The binder covered a largely helical, leucine-rich surface of large ribosomal subunit protein uL10 from a Lentisphaerota bacterium, along with neighbouring strands and loops. It was a 64-residue minibinder of two helices. Every structure and every effect on binding described here was computed, and none was measured.

Target sequence: MRPEKIAIMQEITDRLRDADSAFLMGYGGLTVTELYELRQALQPVGGRALVAKNTMLGKAAEQLGWEDLSALLTGPTAVVTGKGDASELAKVLVKFVKAHDKAAVKGGCLDGRVLQAADVDALSTLPPREVMLSMLVGTVAAPMTQLVGVFNQKLLSLLYVLKAVEAKKSQAA

Starting binder: SEIREAIRMAENGKRRLEKLRRFFERKRREGKPMSEKEKREVFEEFLSIRRIIIILIIVVSRVQ

The two are predicted to dock like this:
Amino acid sequence: MRPEKIAIMQEITDRLRDADSAFLMGYGGLTVTELYELRQALQPVGGRALVAKNTMLGKAAEQLGWEDLSALLTGPTAVVTGKGDASELAKVLVKFVKAHDKAAVKGGCLDGRVLQAADVDALSTLPPREVMLSMLVGTVAAPMTQLVGVFNQKLLSLLYVLKAVEAKKSQAA
Amino acid sequence: SEIREAIRMAENGKRRLEKLRRFFERKRREGKPMSEKEKREVFEEFLSIRRIIIILIIVVSRVQ
């Protein structure tokens, strides 16, 4: 590998290594202005958008010991990375994709594990750490009961899926 | 198995949320604000349950 490509690979790998979460977005068809809007939306939450060739993203992920991303790395890919709250970063990305028909969430990676697009959406609906802290510092009891309800609804939804999968596997055996 | 452990984790989270709900109802009924210690404990409990939810999202993604 040429020295210039080795340096580029190391930069990509370092960015992914330093991130707590990474999300993959299809950006084909987006204008330069729309990409700028994404970067502006990411700035307050400490997010960064990185455009790189899929082969380099795949090799960087492999060097970090991540699960195989190759199924997600089709077409023009941007990687959204951040050191902060993964849910907050996912929320910004999902909101952007909903506002721009040409963009699509491909999936992501959290703790070296691959997430599908549906999982990124589920993650985006979870209240961020800063929102929970804000509710506790200066609020009355009603927001706390509401937060319990949100978390309970999420747990119930996940529990039903897990029980359905367990039942399906028991019947197939 | 991973699925059974995930189910136990989800049920544990539900029990902890119900405990929090009863705590908030008691505070409302008594008309007493949370102390700073209680706020910290509640925040840490929500953070712990939030982490459980994130783990479950990952597990669900793998078993589907």

Each step was compared with the reference, the best design up to that point, beginning with the starting binder. Edits always name binder positions.

Step 1 was F46M/I58P/R62H, all in the second helix. F46 had packed against target L147, V148 and F151, and I58 against L110 and R113. R62 had formed a salt bridge with target E67 while lying near the positive R113. The predicted affinity flag was up, by a large margin, and this design became the reference. M46 kept the same partners, P58 added L115, and H62 hydrogen-bonded to E67 and packed against R113. Binder R50 also gained a hydrogen bond to target S87. Relief of charge repulsion may have helped, but no edit could be credited alone.

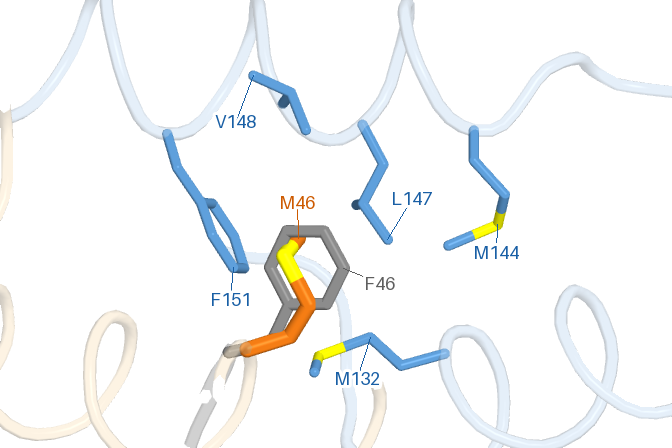
F46M beside target L147, V148 and F151, with the old side chain gray, the new one orange and target residues blue. Here and below, any dashes link polar atoms that lie close in one sampled model; the text goes by what most predictions agree on, which may be fewer bonds.

Step 2 was I57F, in the second helix, where isoleucine had touched target D119, A122, L123 and L158. Its predicted effect was to leave binding about as it was, so the reference stayed. F57 kept all but D119, suggesting that this mostly nonpolar patch accepted a ring without rewarding it.

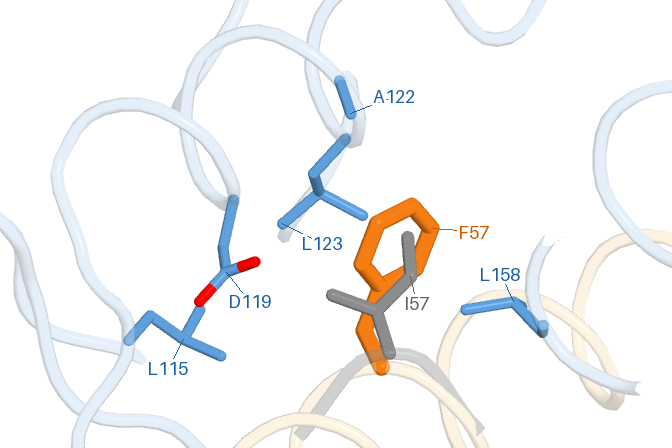
I57F with target D119, A122, L123 and L158.

Step 3 was R4K, early in the first helix, where arginine had formed a salt bridge with target E166. The edit had a neutral influence on modelled binding and was not kept. The shorter lysine only grazed E166, so the bridge probably mattered little, or the retained charge sufficed.

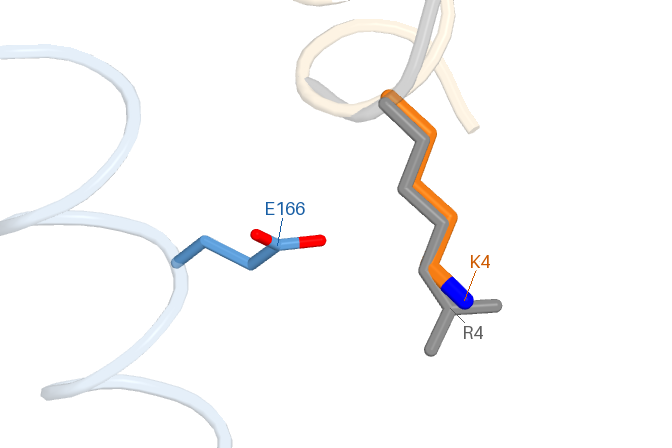
R4K near target E166.

Step 4 was M46L, at the methionine lying against target L147, V148 and F151. Grafting it onto the reference left the predicted grip essentially unchanged, and methionine stayed. L46 touched only F151, which hinted that a nonpolar contact with that ring was enough here.

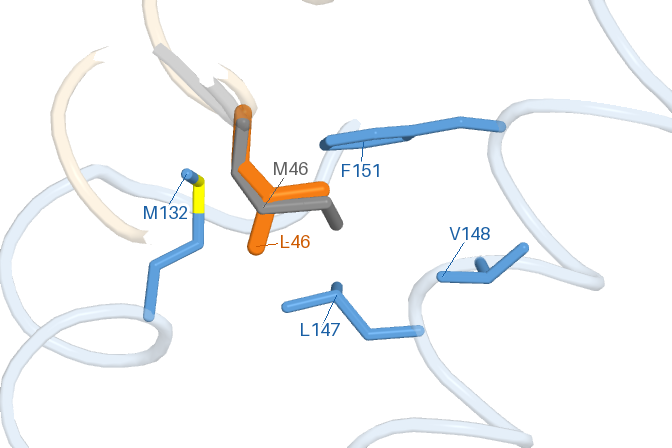
M46L among target L147, V148 and F151.

Step 5 was V60L, late in the second helix, where valine had packed against target L158, V161 and L162. The computed outcome was a less stable complex, and the edit was dropped. Leucine kept those partners and binder K39 reached target T139, but binder I57 lost L158 and P58 lost L110. The longer side chain may have pushed this end of the helix out of place.

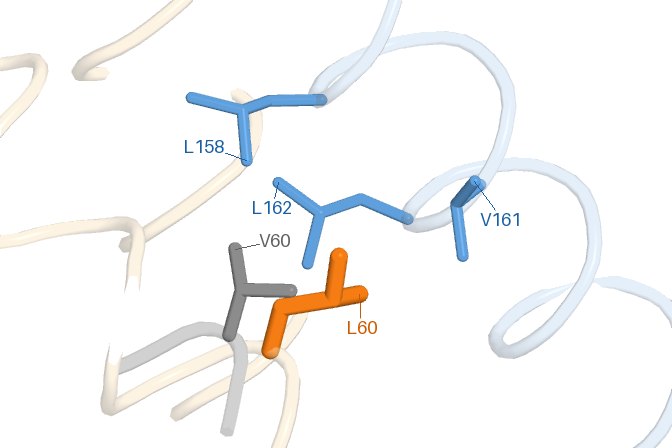
V60L against target L158, V161 and L162.

Step 6 was S61A, one position along, where serine had hydrogen-bonded to target D119 and the backbone of V114. When it was introduced, predicted binding improved, and the reference took it on. A61 only brushed V114, L115 and D119, while binder M34 gained target L136. Perhaps the hydrogen bonds had not repaid the cost of stripping water from the hydroxyl, and alanine also suits a helix better.

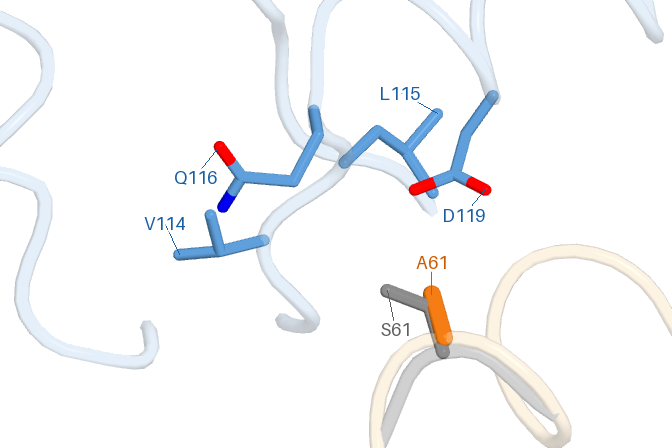
S61A beside target V114, L115 and D119.

Step 7 was A10M, in the first helix, where alanine had rested on target L159. The predicted affinity flag was sharply down, and alanine stayed. Methionine reached L158, L159 and L162, but binder A6 lost target L162 and I7 lost K163 and E166. The added bulk probably wedged the helices apart.

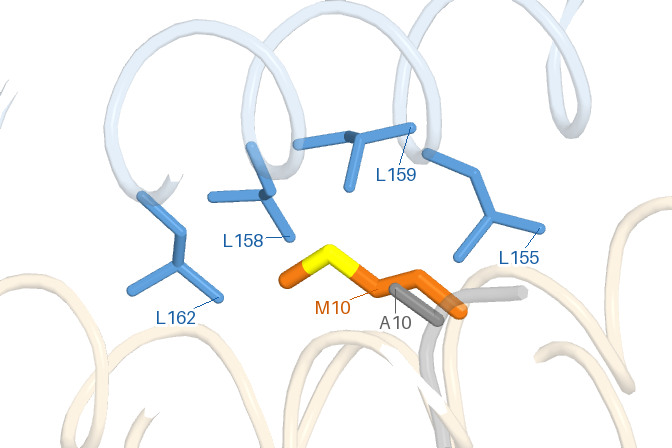
A10M facing target L158, L159 and L162.

Step 8 was F43V/R50Q/P58I, all in the second helix. F43 had covered target R129, M132, L133 and L136, and P58 had touched L110 and R113. R50 had made a salt bridge to target D85, hydrogen-bonded to S87 and the P127 backbone, and packed against F151. The combination was predicted to weaken binding greatly and was discarded. V43 kept only L133 and L136, Q50 lost D85 and S87, and I58 added L115. Both the smaller nonpolar footprint and the broken polar network were plausible causes, though neither was isolated.

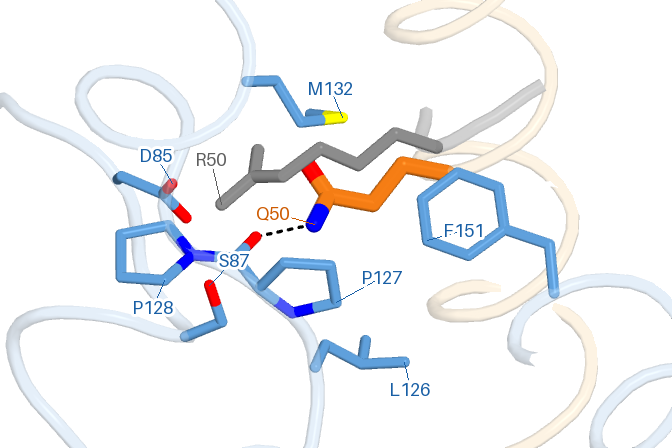
R50Q with target D85, S87, P127 and F151.

Step 9 was I49L, at a second-helix residue that had scarcely reached target F151. Its influence on modelled binding was neutral, and the reference stood. Leucine packed against F151, but binder I53 lost target L155, so gain and loss may have cancelled.

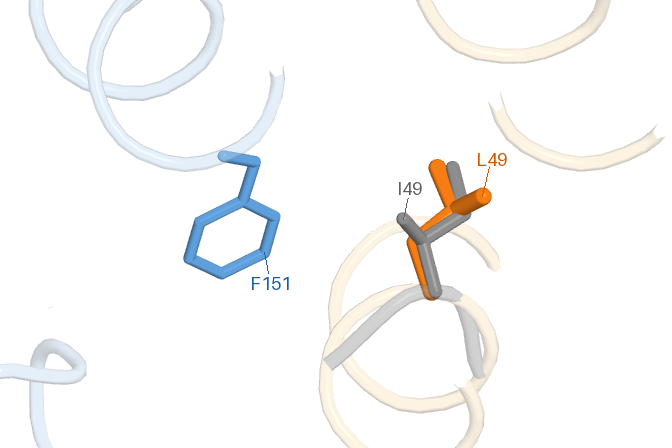
I49L next to target F151.

Step 10 was K14L, midway along the first helix, where lysine had lain against target L156. Adding it tightened the predicted grip, and it was carried forward in the reference. L14 packed against N152, L155 and L156. A branched nonpolar side chain probably suited these leucines better than one ending in a charge.

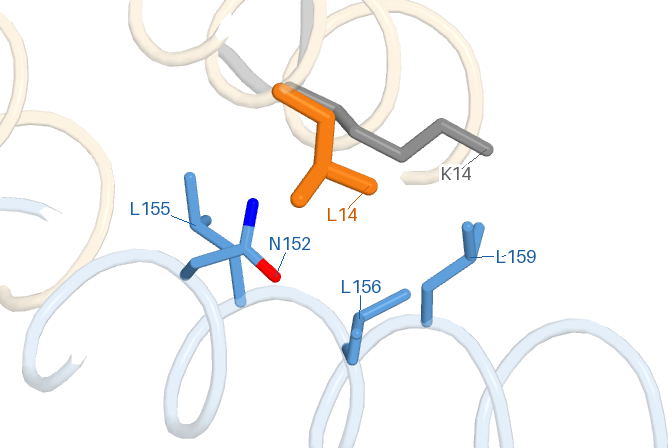
K14L against target N152, L155 and L156.

Step 11 was A6M, at a first-helix alanine touching target L162. The computed outcome was a much less stable complex, and the edit was rejected. Methionine still touched only L162, so the contacts did not explain the drop. Crowding was a possibility, as at binder position 10 one turn away.

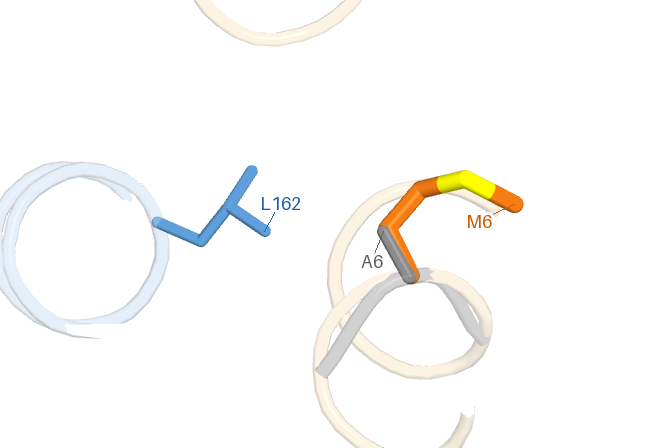
A6M beside target L162.

Step 12 was R21F, farther along the first helix, where arginine had skimmed target V148. With it in place, predicted binding held steady, and it was not adopted. The ring settled on T145 and binder I57 regained target A122, apparently too little to matter.

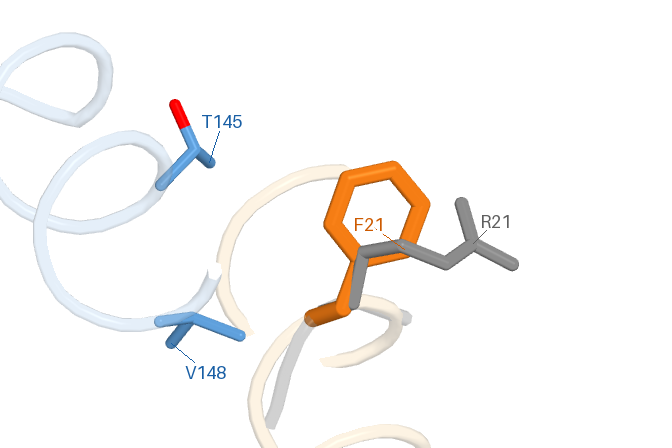
R21F near target T145 and V148.

Step 13 tried R4K again on the current reference, where arginine still paired with target E166. The predicted affinity flag was flat, and arginine stayed. Lysine once more made only glancing contact, supporting the idea that this bridge was dispensable.

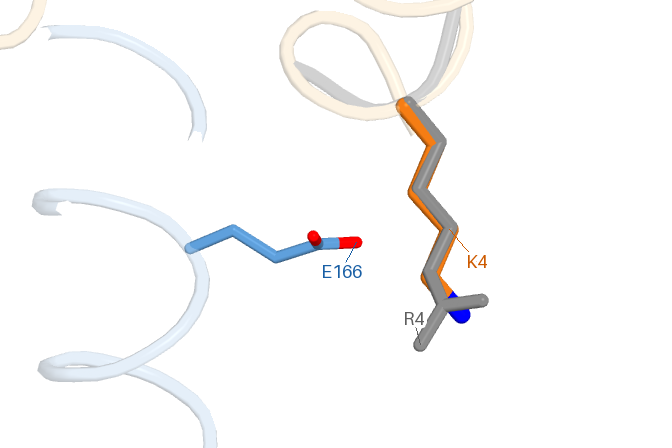
R4K with target E166.

Step 14 was K32G, in the loop between the binder's helices, where lysine had no lasting target contact. It was predicted to leave binding much as it was and was set aside. Glycine made no steady contact either, as would fit a position outside the interface.

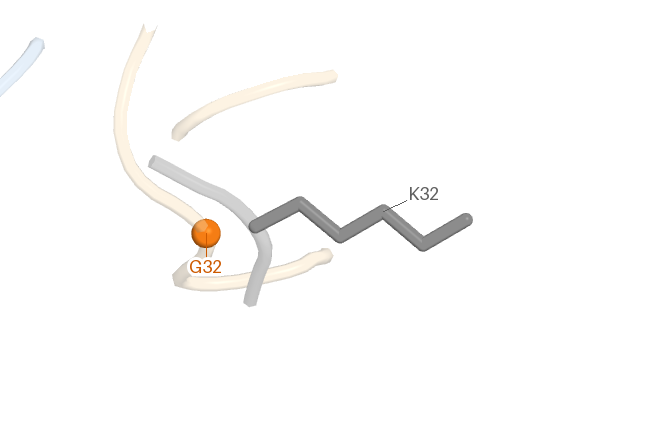
K32G, with no target residue close enough to be drawn.

Step 15 was L20M, at a first-helix leucine in marginal contact with target V148. The edit was neutral for modelled binding and was not retained. Methionine packed against V148, while binder I49 gained target F151 and R50 gained M132. These additions seemed to contribute little.

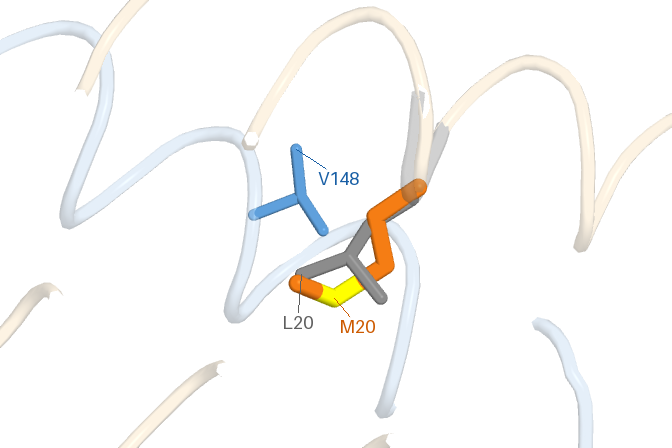
L20M beside target V148.

Step 16 was E2A, near the binder's N terminus, where glutamate had formed a salt bridge with target R113. Placing it in the reference loosened the predicted grip, so glutamate stayed. Alanine had no steady contact. The lost charge pair was the likely cause, perhaps because it tied the first helix to the target's strand region.

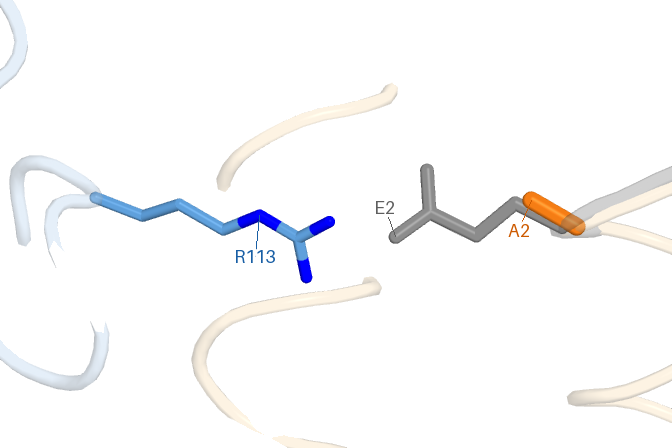
E2A near target R113.

Step 17 was L17F, in the first helix, where leucine had packed against target V148, F151 and N152. The computed outcome was a destabilized complex, and the edit was dropped. F17 lost F151 and binder L14 lost target N152, although M46 gained M144. The rigid ring probably fitted this spot less well than leucine.

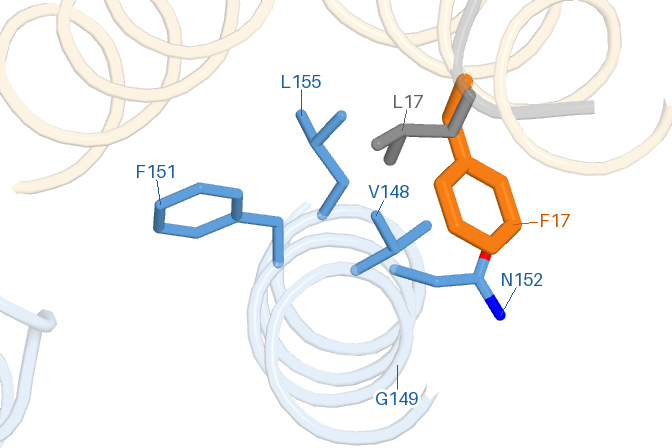
L17F among target V148, F151 and N152.

Step 18 was E11M/R21K/L56Y. In the first helix, E11 had packed against target L159 and formed a salt bridge with K163, and R21 had grazed V148. In the second, L56 had lightly touched target L155 and L158. When these were introduced, predicted binding declined steeply, and the reference stood. M11 kept only L159, while K21 and Y56 remained marginal contacts. Binder I3 lost target E166, R50 lost S87 and I57 lost L158. The missing salt bridge or the bulky tyrosine could have been responsible, but their effects were not separated.

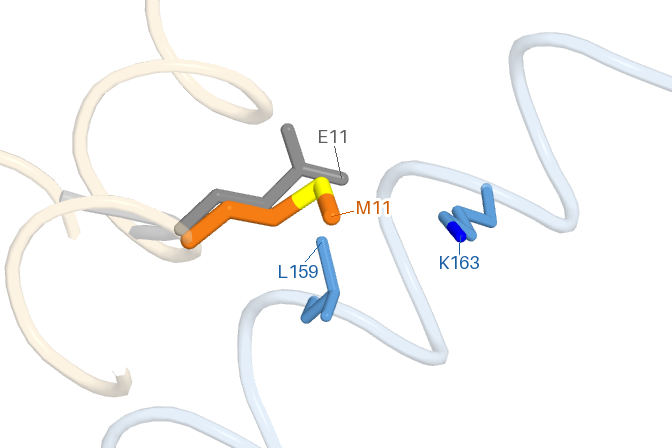
E11M with target L159 and K163.

The best design overall was the reference set at step 10, carrying K14L/F46M/I58P/S61A/R62H. Its predicted binding was far better than that of the start, and its interface was modelled with confidence.

Final binder: SEIREAIRMAENGLRRLEKLRRFFERKRREGKPMSEKEKREVFEEMLSIRRIIIILIPVVAHVQ

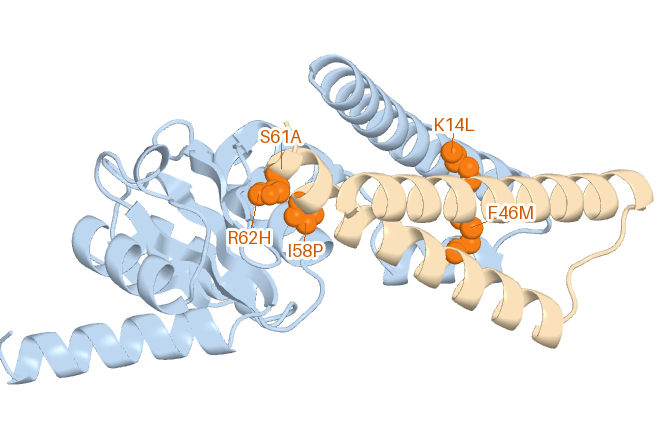
The whole final complex, with the target pale blue, the binder pale orange and side chains that differ from the start as orange spheres.

Taken together, the predictions favored closely fitted nonpolar side chains along the target helix from M144 to K169. Binder positions 14 and 17 did best with leucine, 6 and 10 with alanine, and 60 with valine. Position 46 accepted methionine or leucine, and 57 isoleucine or phenylalanine. Binder F43, L47, I53 and I54 extended the modelled packing over target L123 to L136, though none was changed alone.

Among polar contacts, the predictions favored an acid at binder position 2 opposite target R113, whereas position 61 did better with alanine than with a hydrogen-bonding serine. Binder R50 at target D85 and S87, E11 at K163, H62 at E67, and P58 beside L110 looked worth keeping, but only on evidence from combined edits. Changes at binder positions 4, 20, 21, 32 and 49 made little difference alone. The changes to avoid were added bulk at 6, 10, 17 and 60, and loss of the charge at 2.